# Swaps in an antibody Fv against Fusarium Mediator subunit 21

The target is Mediator of RNA polymerase II transcription subunit 21, from Fusarium.

Target sequence: MAPFMDLYNQILSLLIQLRRSIKETKRTYPGAFNRNPDDRSGTIIPTPTEMAALVEHMLQVGPLVDALVIIATEDWDRRLAQDHRRQFLLLQEEVLQMLQDLKKLESTNQGNDGPSAGTVD

Starting Fv, with its heavy chain (HC) and light chain (LC) each numbered sequentially: VH: EVQLVQSGAEVKKPGSSVKVSCKASGGNSDRITISWVRQAPGQGLEWMGGIRIALGATNYAQKFQGRVTITADESTSTAYMELSSLRSEDTAVYYCARVELVDKFYYIASWGQGTLVTVSS VL: NFMLTQPHSVSESPGKTVTISCTRSSGSIESSPIYWYQQRPGSAPTTVIYRNTNLHSGVPDRFSGSIDSSSNSASLTISGLKTEDEADYYCQSQDLSLNSKVFGGGTKLTVL

Predicted structure:
């Protein structure tokens, strides 16, 4: 099998896993990542370990996408590599937005009823 | 062997919207890509767009950008195509099709049975 | 962007050989692979050829595909023509810059 397609398929599997992890996290913690600004007090948030795992997954994929782009020497290879890069950048943006949402909840909870059950990384 | 089953025929008025479903069964759900192709009476095939179900990644024909929305429900392996602001020239049979990647290139490997959408005043 | 031009119709007798052409209007025919589909009246299309020359599973080997760079065209050739081959045939390619699929206008094959 061609080395480009081996790496392409590896990245595809990782992108699918990352997207599923993002969706599951948002499903589990809807108050944290919902666009409902009126429901902020006492919101349950992901643990630092859960967010660290998601971020680590994201950081694993980036270098592989970069490697795929480097070895893409033909026009179709470049197109396939750019498709993966575009999908990765969208998922990365979503993770970064989730981190900003958690940071916003932390600042909203200043002077709350007690310590947070989880913390923002 | 992947089987594609589409929703039933629709009769619509100009200015309304239609949403056609395409349920994929069999095959590897992680790798299912659904393409949408329409055929007006007595005319040829016209590609509208597609979606990779596991990623939610969409691609639209320029002609339909802004009028077509393609979505998917990964849990049911079902893709949806919604066409808005219908006109009489949108009267056509709408096909979904399973796309495969072979040696870096996408081709339509199998087709749904088709869904007739009639737009009349 | 580009167009794929096919003859509107072709006809030939059973047992003979027919060729259906597919000519690309701009850019090289070799820049993107060519696919062929068969559509019998009242039915969904079925895939015949993928990536210029490869037969889709279950397609008889009397079907073949080819590319001719000098005429900037692809061809579908059916030898030993049978009455069940009577159908519409479409070529298809992909526009790299738009990441979109482009279909030819279709060719009606009549088997006399």
């Amino acid at each position: 099998m061609a080395p480009f397609m081996d790496l392409y398929n590896q990245i595809l599997s990782l992108l699918i896993q990352l997207r599923r992890s993002i969706k599951e996290t948002k499903r589990t913690y809807p108050g944290a990542f919902n666009r409902n600004p009126d429901d902020r007090s006492g919101t349950i948030i992901p643990t630092p370990t859960e967010m660290a795992a998601l971020v680590e997954h994201m950081l694993q994929v980036g270098p592989l996408v970069d490697a795929l782009v480097i070895i893409a020497t033909e026009d179709w290879d470049r197109r396939l590599a750019q498709d993966h890069r575009r999908q990765f950048l969208l998922l990365q943006e979503e993770v970064l937005q989730m981190l900003q949402d958690l940071k916003k909840l932390e600042s909203t909870n200043q002077g709350n009823d007690g310590p947070s059950a989880g913390t923002v990384d | 062997e992947v089987q594609l089953v589409q929703s039933g025929a629709e009769v619509k008025k100009p200015g309304s919207s239609v949403k056609v479903s395409c349920k994929a069964s069999g095959g590897n759900s992680d790798r299912i890509t659904i393409s949408w192709v329409r055929q007006a009476p007595g005319q040829g095939l016209e590609w509208m767009g597609g979606i990779r179900i596991a990623l939610g990644a969409t691609n639209y024909a320029q002609k339909f950008q802004g009028r077509v929305t393609i979505t998917a429900d990964e849990s049911t392996s079902t893709a949806y195509m919604e066409l808005s602001s219908l006109r009489s020239e949108d009267t056509a049979v709408y096909y979904c099709a399973r796309v495969e990647l072979v040696d870096k290139f996408y081709y339509i490997a199998s087709w749904g049975q088709g869904t007739l959408v009639t737009v009349s005043s | 962007n580009f167009m794929l031009t096919q003859p509107h119709s072709v006809s030939e007798s059973p047992g003979k050989t027919v060729t259906i052409s597919c000519t690309r209007s701009s850019g090289s025919i070799e820049s993107s692979p060519i696919y062929w589909y068969q559509q019998r009246p009242g039915s969904a299309p079925t895939t015949v050829i993928y990536r210029n020359t490869n037969l889709h599973s279950g397609v008889p080997d009397r079907f073949s595909g080819s590319i001719d760079s000098s005429s900037n065209s692809a061809s579908l050739t059916i030898s030993g023509l049978k009455t069940e081959d009577e159908a519409d045939y479409y070529c298809q390619s992909q526009d790299l810059s738009l990441n979109s699929k482009v279909f030819g206008g279709g060719t009606k094959l009549t088997v006399l």

All structures and outcomes here are computed predictions, and none has been tested in the laboratory.

1. What does LC S32W do to the starting design, our first baseline? It brings a predicted loss. Ser32 in CDR-L1 only grazes target Trp76, whereas tryptophan packs against it, but HC Lys104 stops packing on target Asp77. The bulky ring may gain its contact at a neighbour's expense.

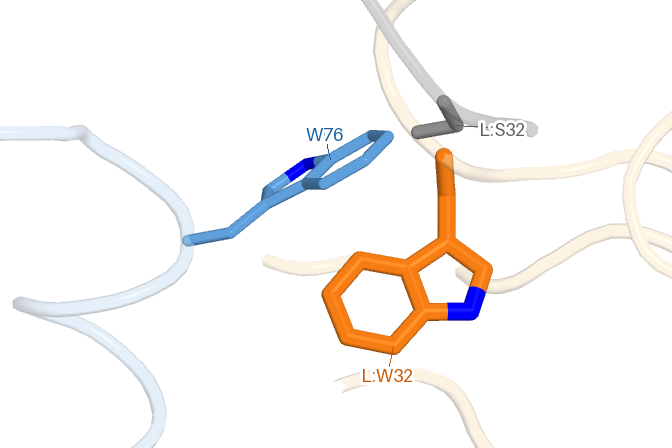
LC S32W beside target Trp76, with the old side chain gray, the new one orange and the target blue. The close-ups each come from a single predicted structure, whose polar contacts are dashed; some don't hold up in repeat predictions, and the text doesn't count them.

2. How does HC L55S fare in CDR-H2? Computed binding goes down sharply. HC Leu55 packs against target Leu15 and Ile16 and makes a backbone hydrogen bond to target Arg19. The serine candidate cannot be placed reliably, probably because a small polar group leaves that hydrophobic helix surface uncovered.

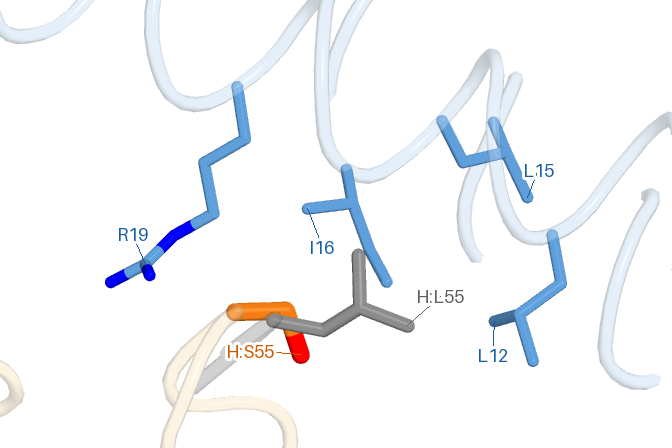
HC L55S laid onto the baseline pose, with target Leu12, Leu15, Ile16 and Arg19.

3. What if HC K104Y puts an aromatic ring in CDR-H3? The predicted effect is strongly negative. HC Lys104 forms salt bridges with target Glu74 and Asp77 while resting against target Met5 and Leu80. With tyrosine, no trustworthy pose emerges, and either the lost charge or the added bulk could be responsible.

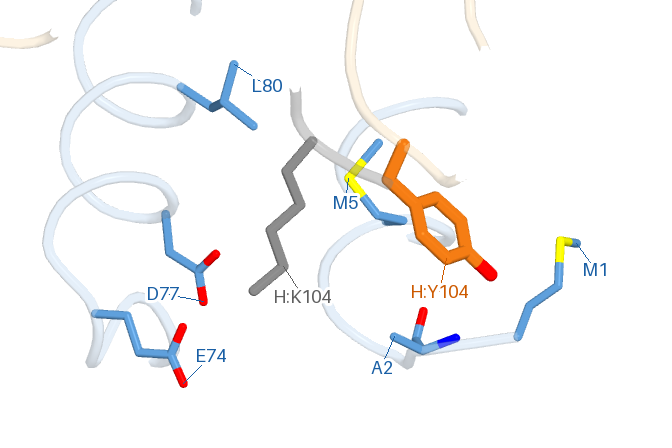
HC K104Y laid onto the baseline pose, with target residues including Met5, Glu74, Asp77 and Leu80.

4. How does LC Q94F play out in CDR-L3? This candidate is predicted to bind far worse. LC Gln94 lies against target Trp76, so phenylalanine might seem a natural partner, yet the placement of the Fv becomes uncertain. A rigid ring may not fit where a flexible polar chain does.

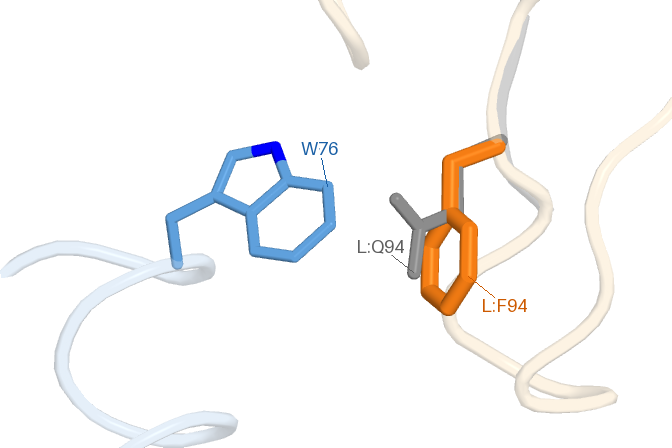
LC Q94F laid onto the baseline pose, with target Trp76.

5. What about a smaller side chain, through HC K104V? The result is a large predicted loss, with no dependable pose. Valine has neither the reach nor the charge that lysine brings to target Glu74 and Asp77. Since large and small neutral replacements both suffer, the long, positive side chain is probably what matters.

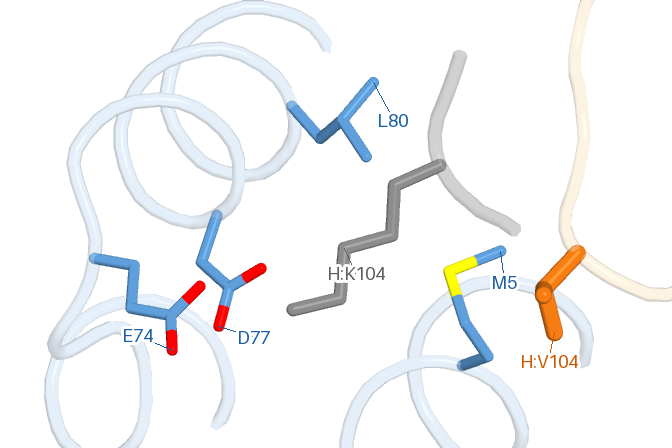
HC K104V laid onto the baseline pose, with target Met5, Glu74, Asp77 and Leu80.

6. What comes of adding a hydroxyl to CDR-H2 with HC A57T? Computed binding stays about level, so the baseline stands. Alanine only brushes target Gln87, while threonine hydrogen bonds to it, and LC Ser32 settles against target Trp76. A new hydrogen bond may merely repay the cost of taking its partners away from water.

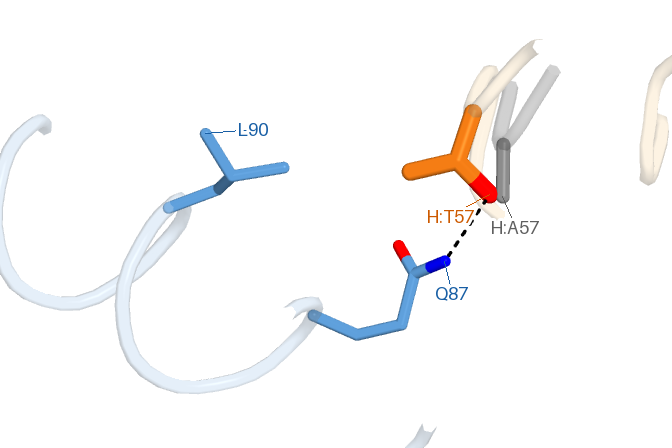
HC A57T with target Gln87 and Leu90.

7. What happens when HC A54G removes a methyl group from CDR-H2? The swap is expected to hurt badly. HC Ala54 packs against target Ile16 and makes a backbone hydrogen bond to target Arg19, but the glycine candidate has no clear position on the target. Lost packing and a floppier loop are both plausible causes.

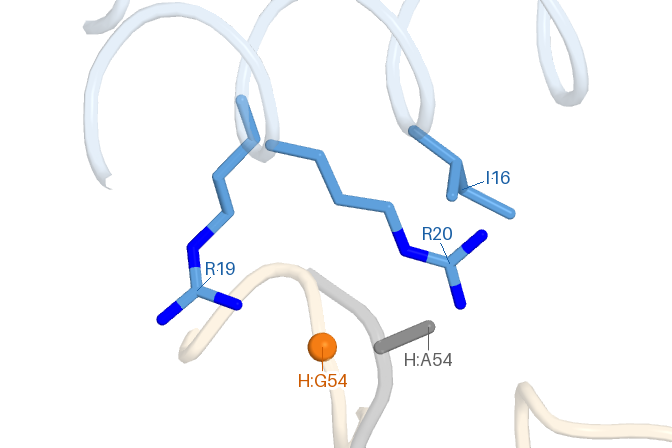
HC A54G laid onto the baseline pose, with target Ile16, Arg19 and Arg20.

8. How does a negative charge in CDR-L3 fare, with LC Q94E? It gives a predicted gain and joins the baseline. Glutamate keeps glutamine's packing on target Trp76 and adds a salt bridge to target Arg79. LC Asn99 also gains a hydrogen bond to that arginine, and HC Leu55 reaches target Leu12. Unlike phenylalanine, glutamate preserves the original shape while complementing a nearby charge, which likely explains the difference.

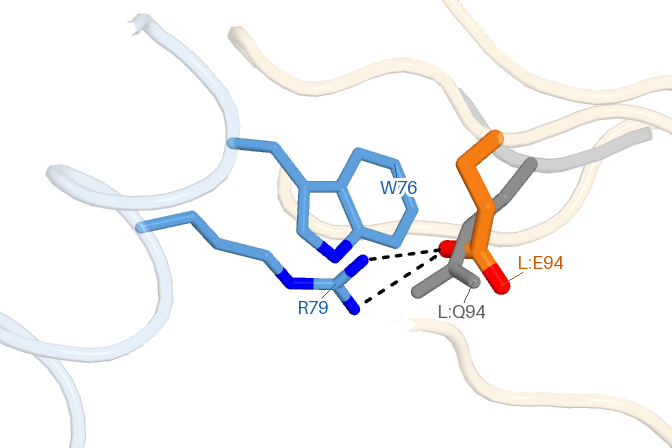
LC Q94E with target Trp76 and Arg79.

9. What does HC S29P do in CDR-H1? Computed binding goes up, and the swap is carried forward alongside LC Q94E. Neither serine nor proline touches the target steadily, so contacts do not explain the result. Proline restricts the backbone and may help hold the loop in a suitable shape.

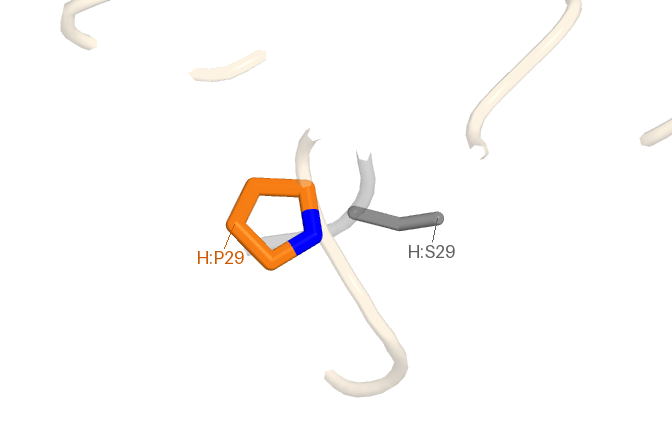
HC S29P, with no target residue close enough to be drawn.

10. And proline in CDR-H2, through HC A57P? Here the predicted effect is negative. Alanine's faint contact with target Gln87 becomes a backbone hydrogen bond, but HC Leu55 loses its own backbone bond to that residue, and HC Leu101 leaves target Met5. Because threonine is tolerated here, proline's constraint on the backbone is a reasonable suspect.

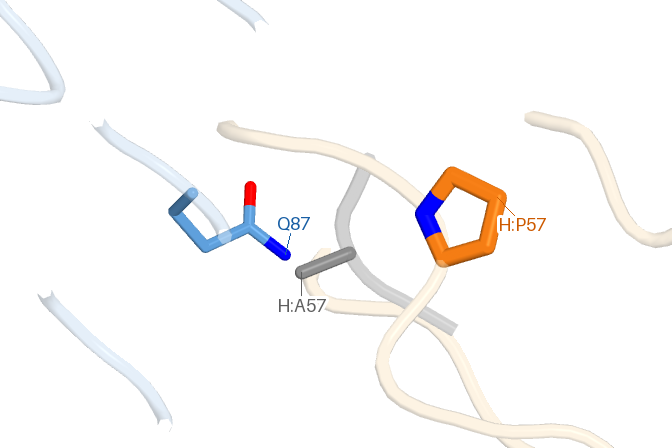
HC A57P with target Gln87.

11. What follows from LC N99Y in CDR-L3? The candidate is predicted to bind worse. Asparagine hydrogen bonds to target Arg79, whereas tyrosine only packs against it. Farther off, HC Arg52 and HC Leu101 lose their packing on target Leu12 and Met5 respectively, and HC Lys104 loses its salt bridge to target Glu74. The larger side chain may shift how the whole Fv sits.

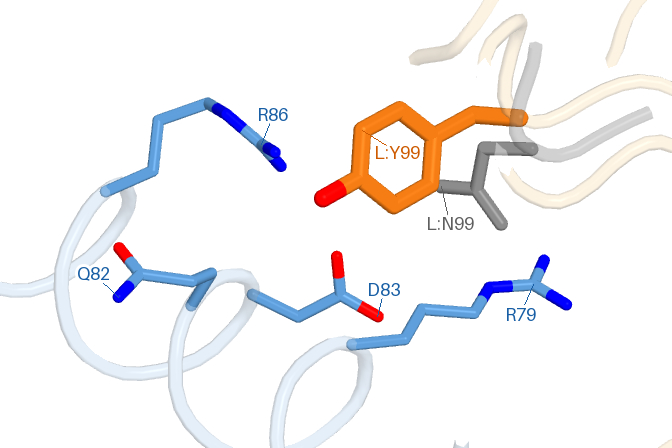
LC N99Y with target Arg79, Gln82, Asp83 and Arg86.

12. What is the effect of HC T33I in CDR-H1? It is expected to help, and it enters the baseline. Neither residue makes a lasting target contact, so the effect is presumably indirect, perhaps through firmer packing among the loops. HC Arg52 gains a hydrogen bond to target Tyr8, and HC Ala57 now packs on target Gln87 as HC Leu55 lets go of it.

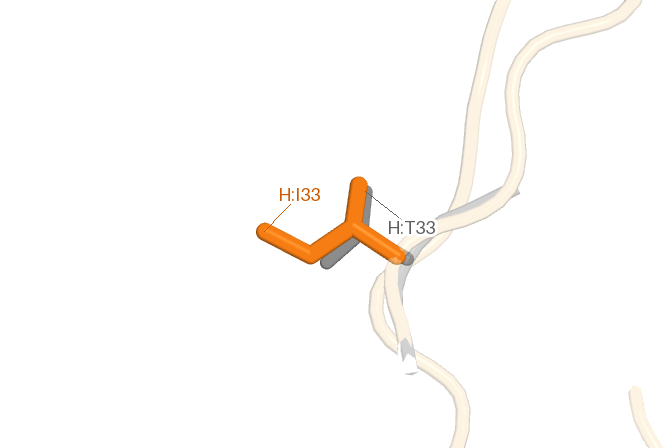
HC T33I, with no target residue near enough to appear.

13. What if HC A54E brings an acid into CDR-H2? Computed binding goes down. Glutamate retains alanine's packing on target Ile16 and the backbone bond to target Arg19, but forms no salt bridge with the nearby arginines, while HC Asp30 loses its contact with target Ile16. Taken with the glycine result, this suggests that the site prefers a small nonpolar side chain.

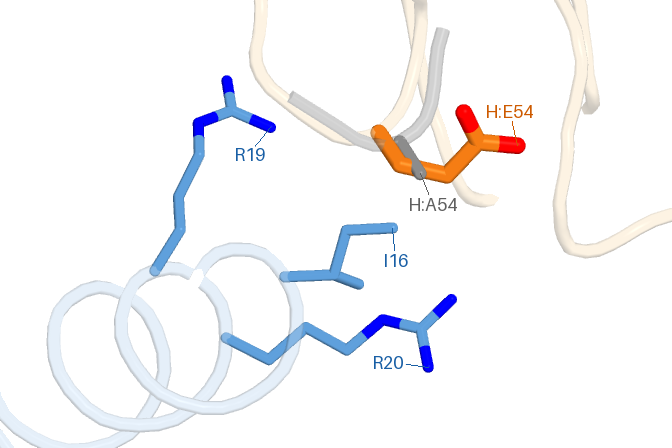
HC A54E with target Ile16, Arg19 and Arg20.

14. How does CDR-L1 respond to LC S31G? Predicted binding hardly moves, and the baseline keeps serine. Both residues make a backbone hydrogen bond to target Trp76, which may be why the side chain seems dispensable. HC Lys104 gains packing on target Leu80, without evident benefit.

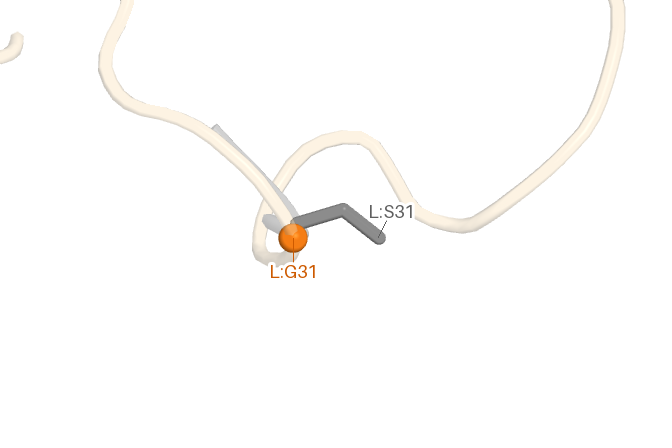
LC S31G, with no target residue within drawing range.

15. What does removing a charge from CDR-H2 with HC R52M do? The predicted effect is about neutral, so arginine stays. Methionine gives up the hydrogen bond to target Tyr8 but still packs against target Leu12. The nonpolar stretch of the side chain may count for more here than its charged tip.

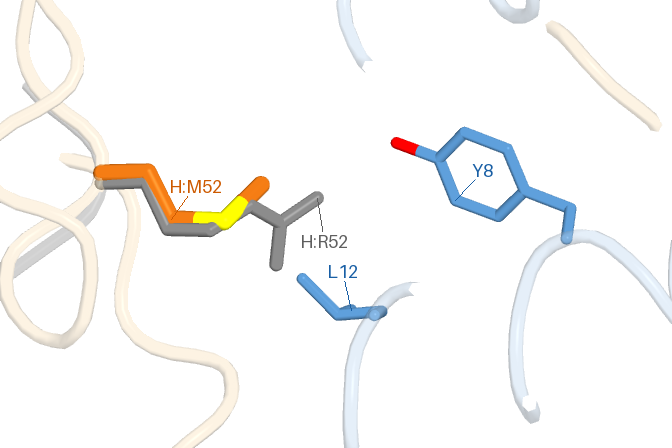
HC R52M with target Tyr8 and Leu12.

The best design of the series carries LC Q94E, HC S29P and HC T33I. It is predicted to bind far better than the start, and its interface is modelled with confidence.

Final sequence: VH: EVQLVQSGAEVKKPGSSVKVSCKASGGNPDRIIISWVRQAPGQGLEWMGGIRIALGATNYAQKFQGRVTITADESTSTAYMELSSLRSEDTAVYYCARVELVDKFYYIASWGQGTLVTVSS VL: NFMLTQPHSVSESPGKTVTISCTRSSGSIESSPIYWYQQRPGSAPTTVIYRNTNLHSGVPDRFSGSIDSSSNSASLTISGLKTEDEADYYCQSEDLSLNSKVFGGGTKLTVL

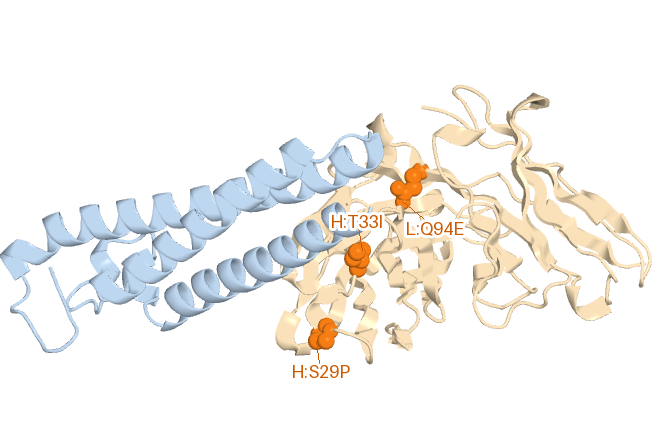
The whole final complex, with the target pale blue, the binder pale orange and the side chains that differ from the start as orange spheres.

What does this target want from a binder? Along the target helix bearing Leu12, Leu15 and Ile16, the predictions favor hydrophobic cover: leucine at HC 55, a small alanine at HC 54, and a long side chain such as arginine or methionine at HC 52. Acids border this patch, with HC Asp30 and framework HC Glu74 pairing with target Arg20, and the latter also with target Arg19 and Lys23.

On the target's other contact surface, the predictions favor matched charges: lysine at HC 104 for target Glu74 and Asp77, and glutamate at LC 94, supported by LC Asn99, for target Arg79. HC Phe105 and LC Leu96 pack on target Trp76, while HC Leu101 spans target Met5, Tyr8 and Leu80. Away from direct contact, proline at HC 29 and isoleucine at HC 33 are preferred.

The predictions argue against the aromatic swaps at LC 32, 94 and 99, neutral replacements for HC Lys104, serine at HC 55, glycine or glutamate at HC 54, and proline at HC 57. They favor adding a contact only where the existing ones survive.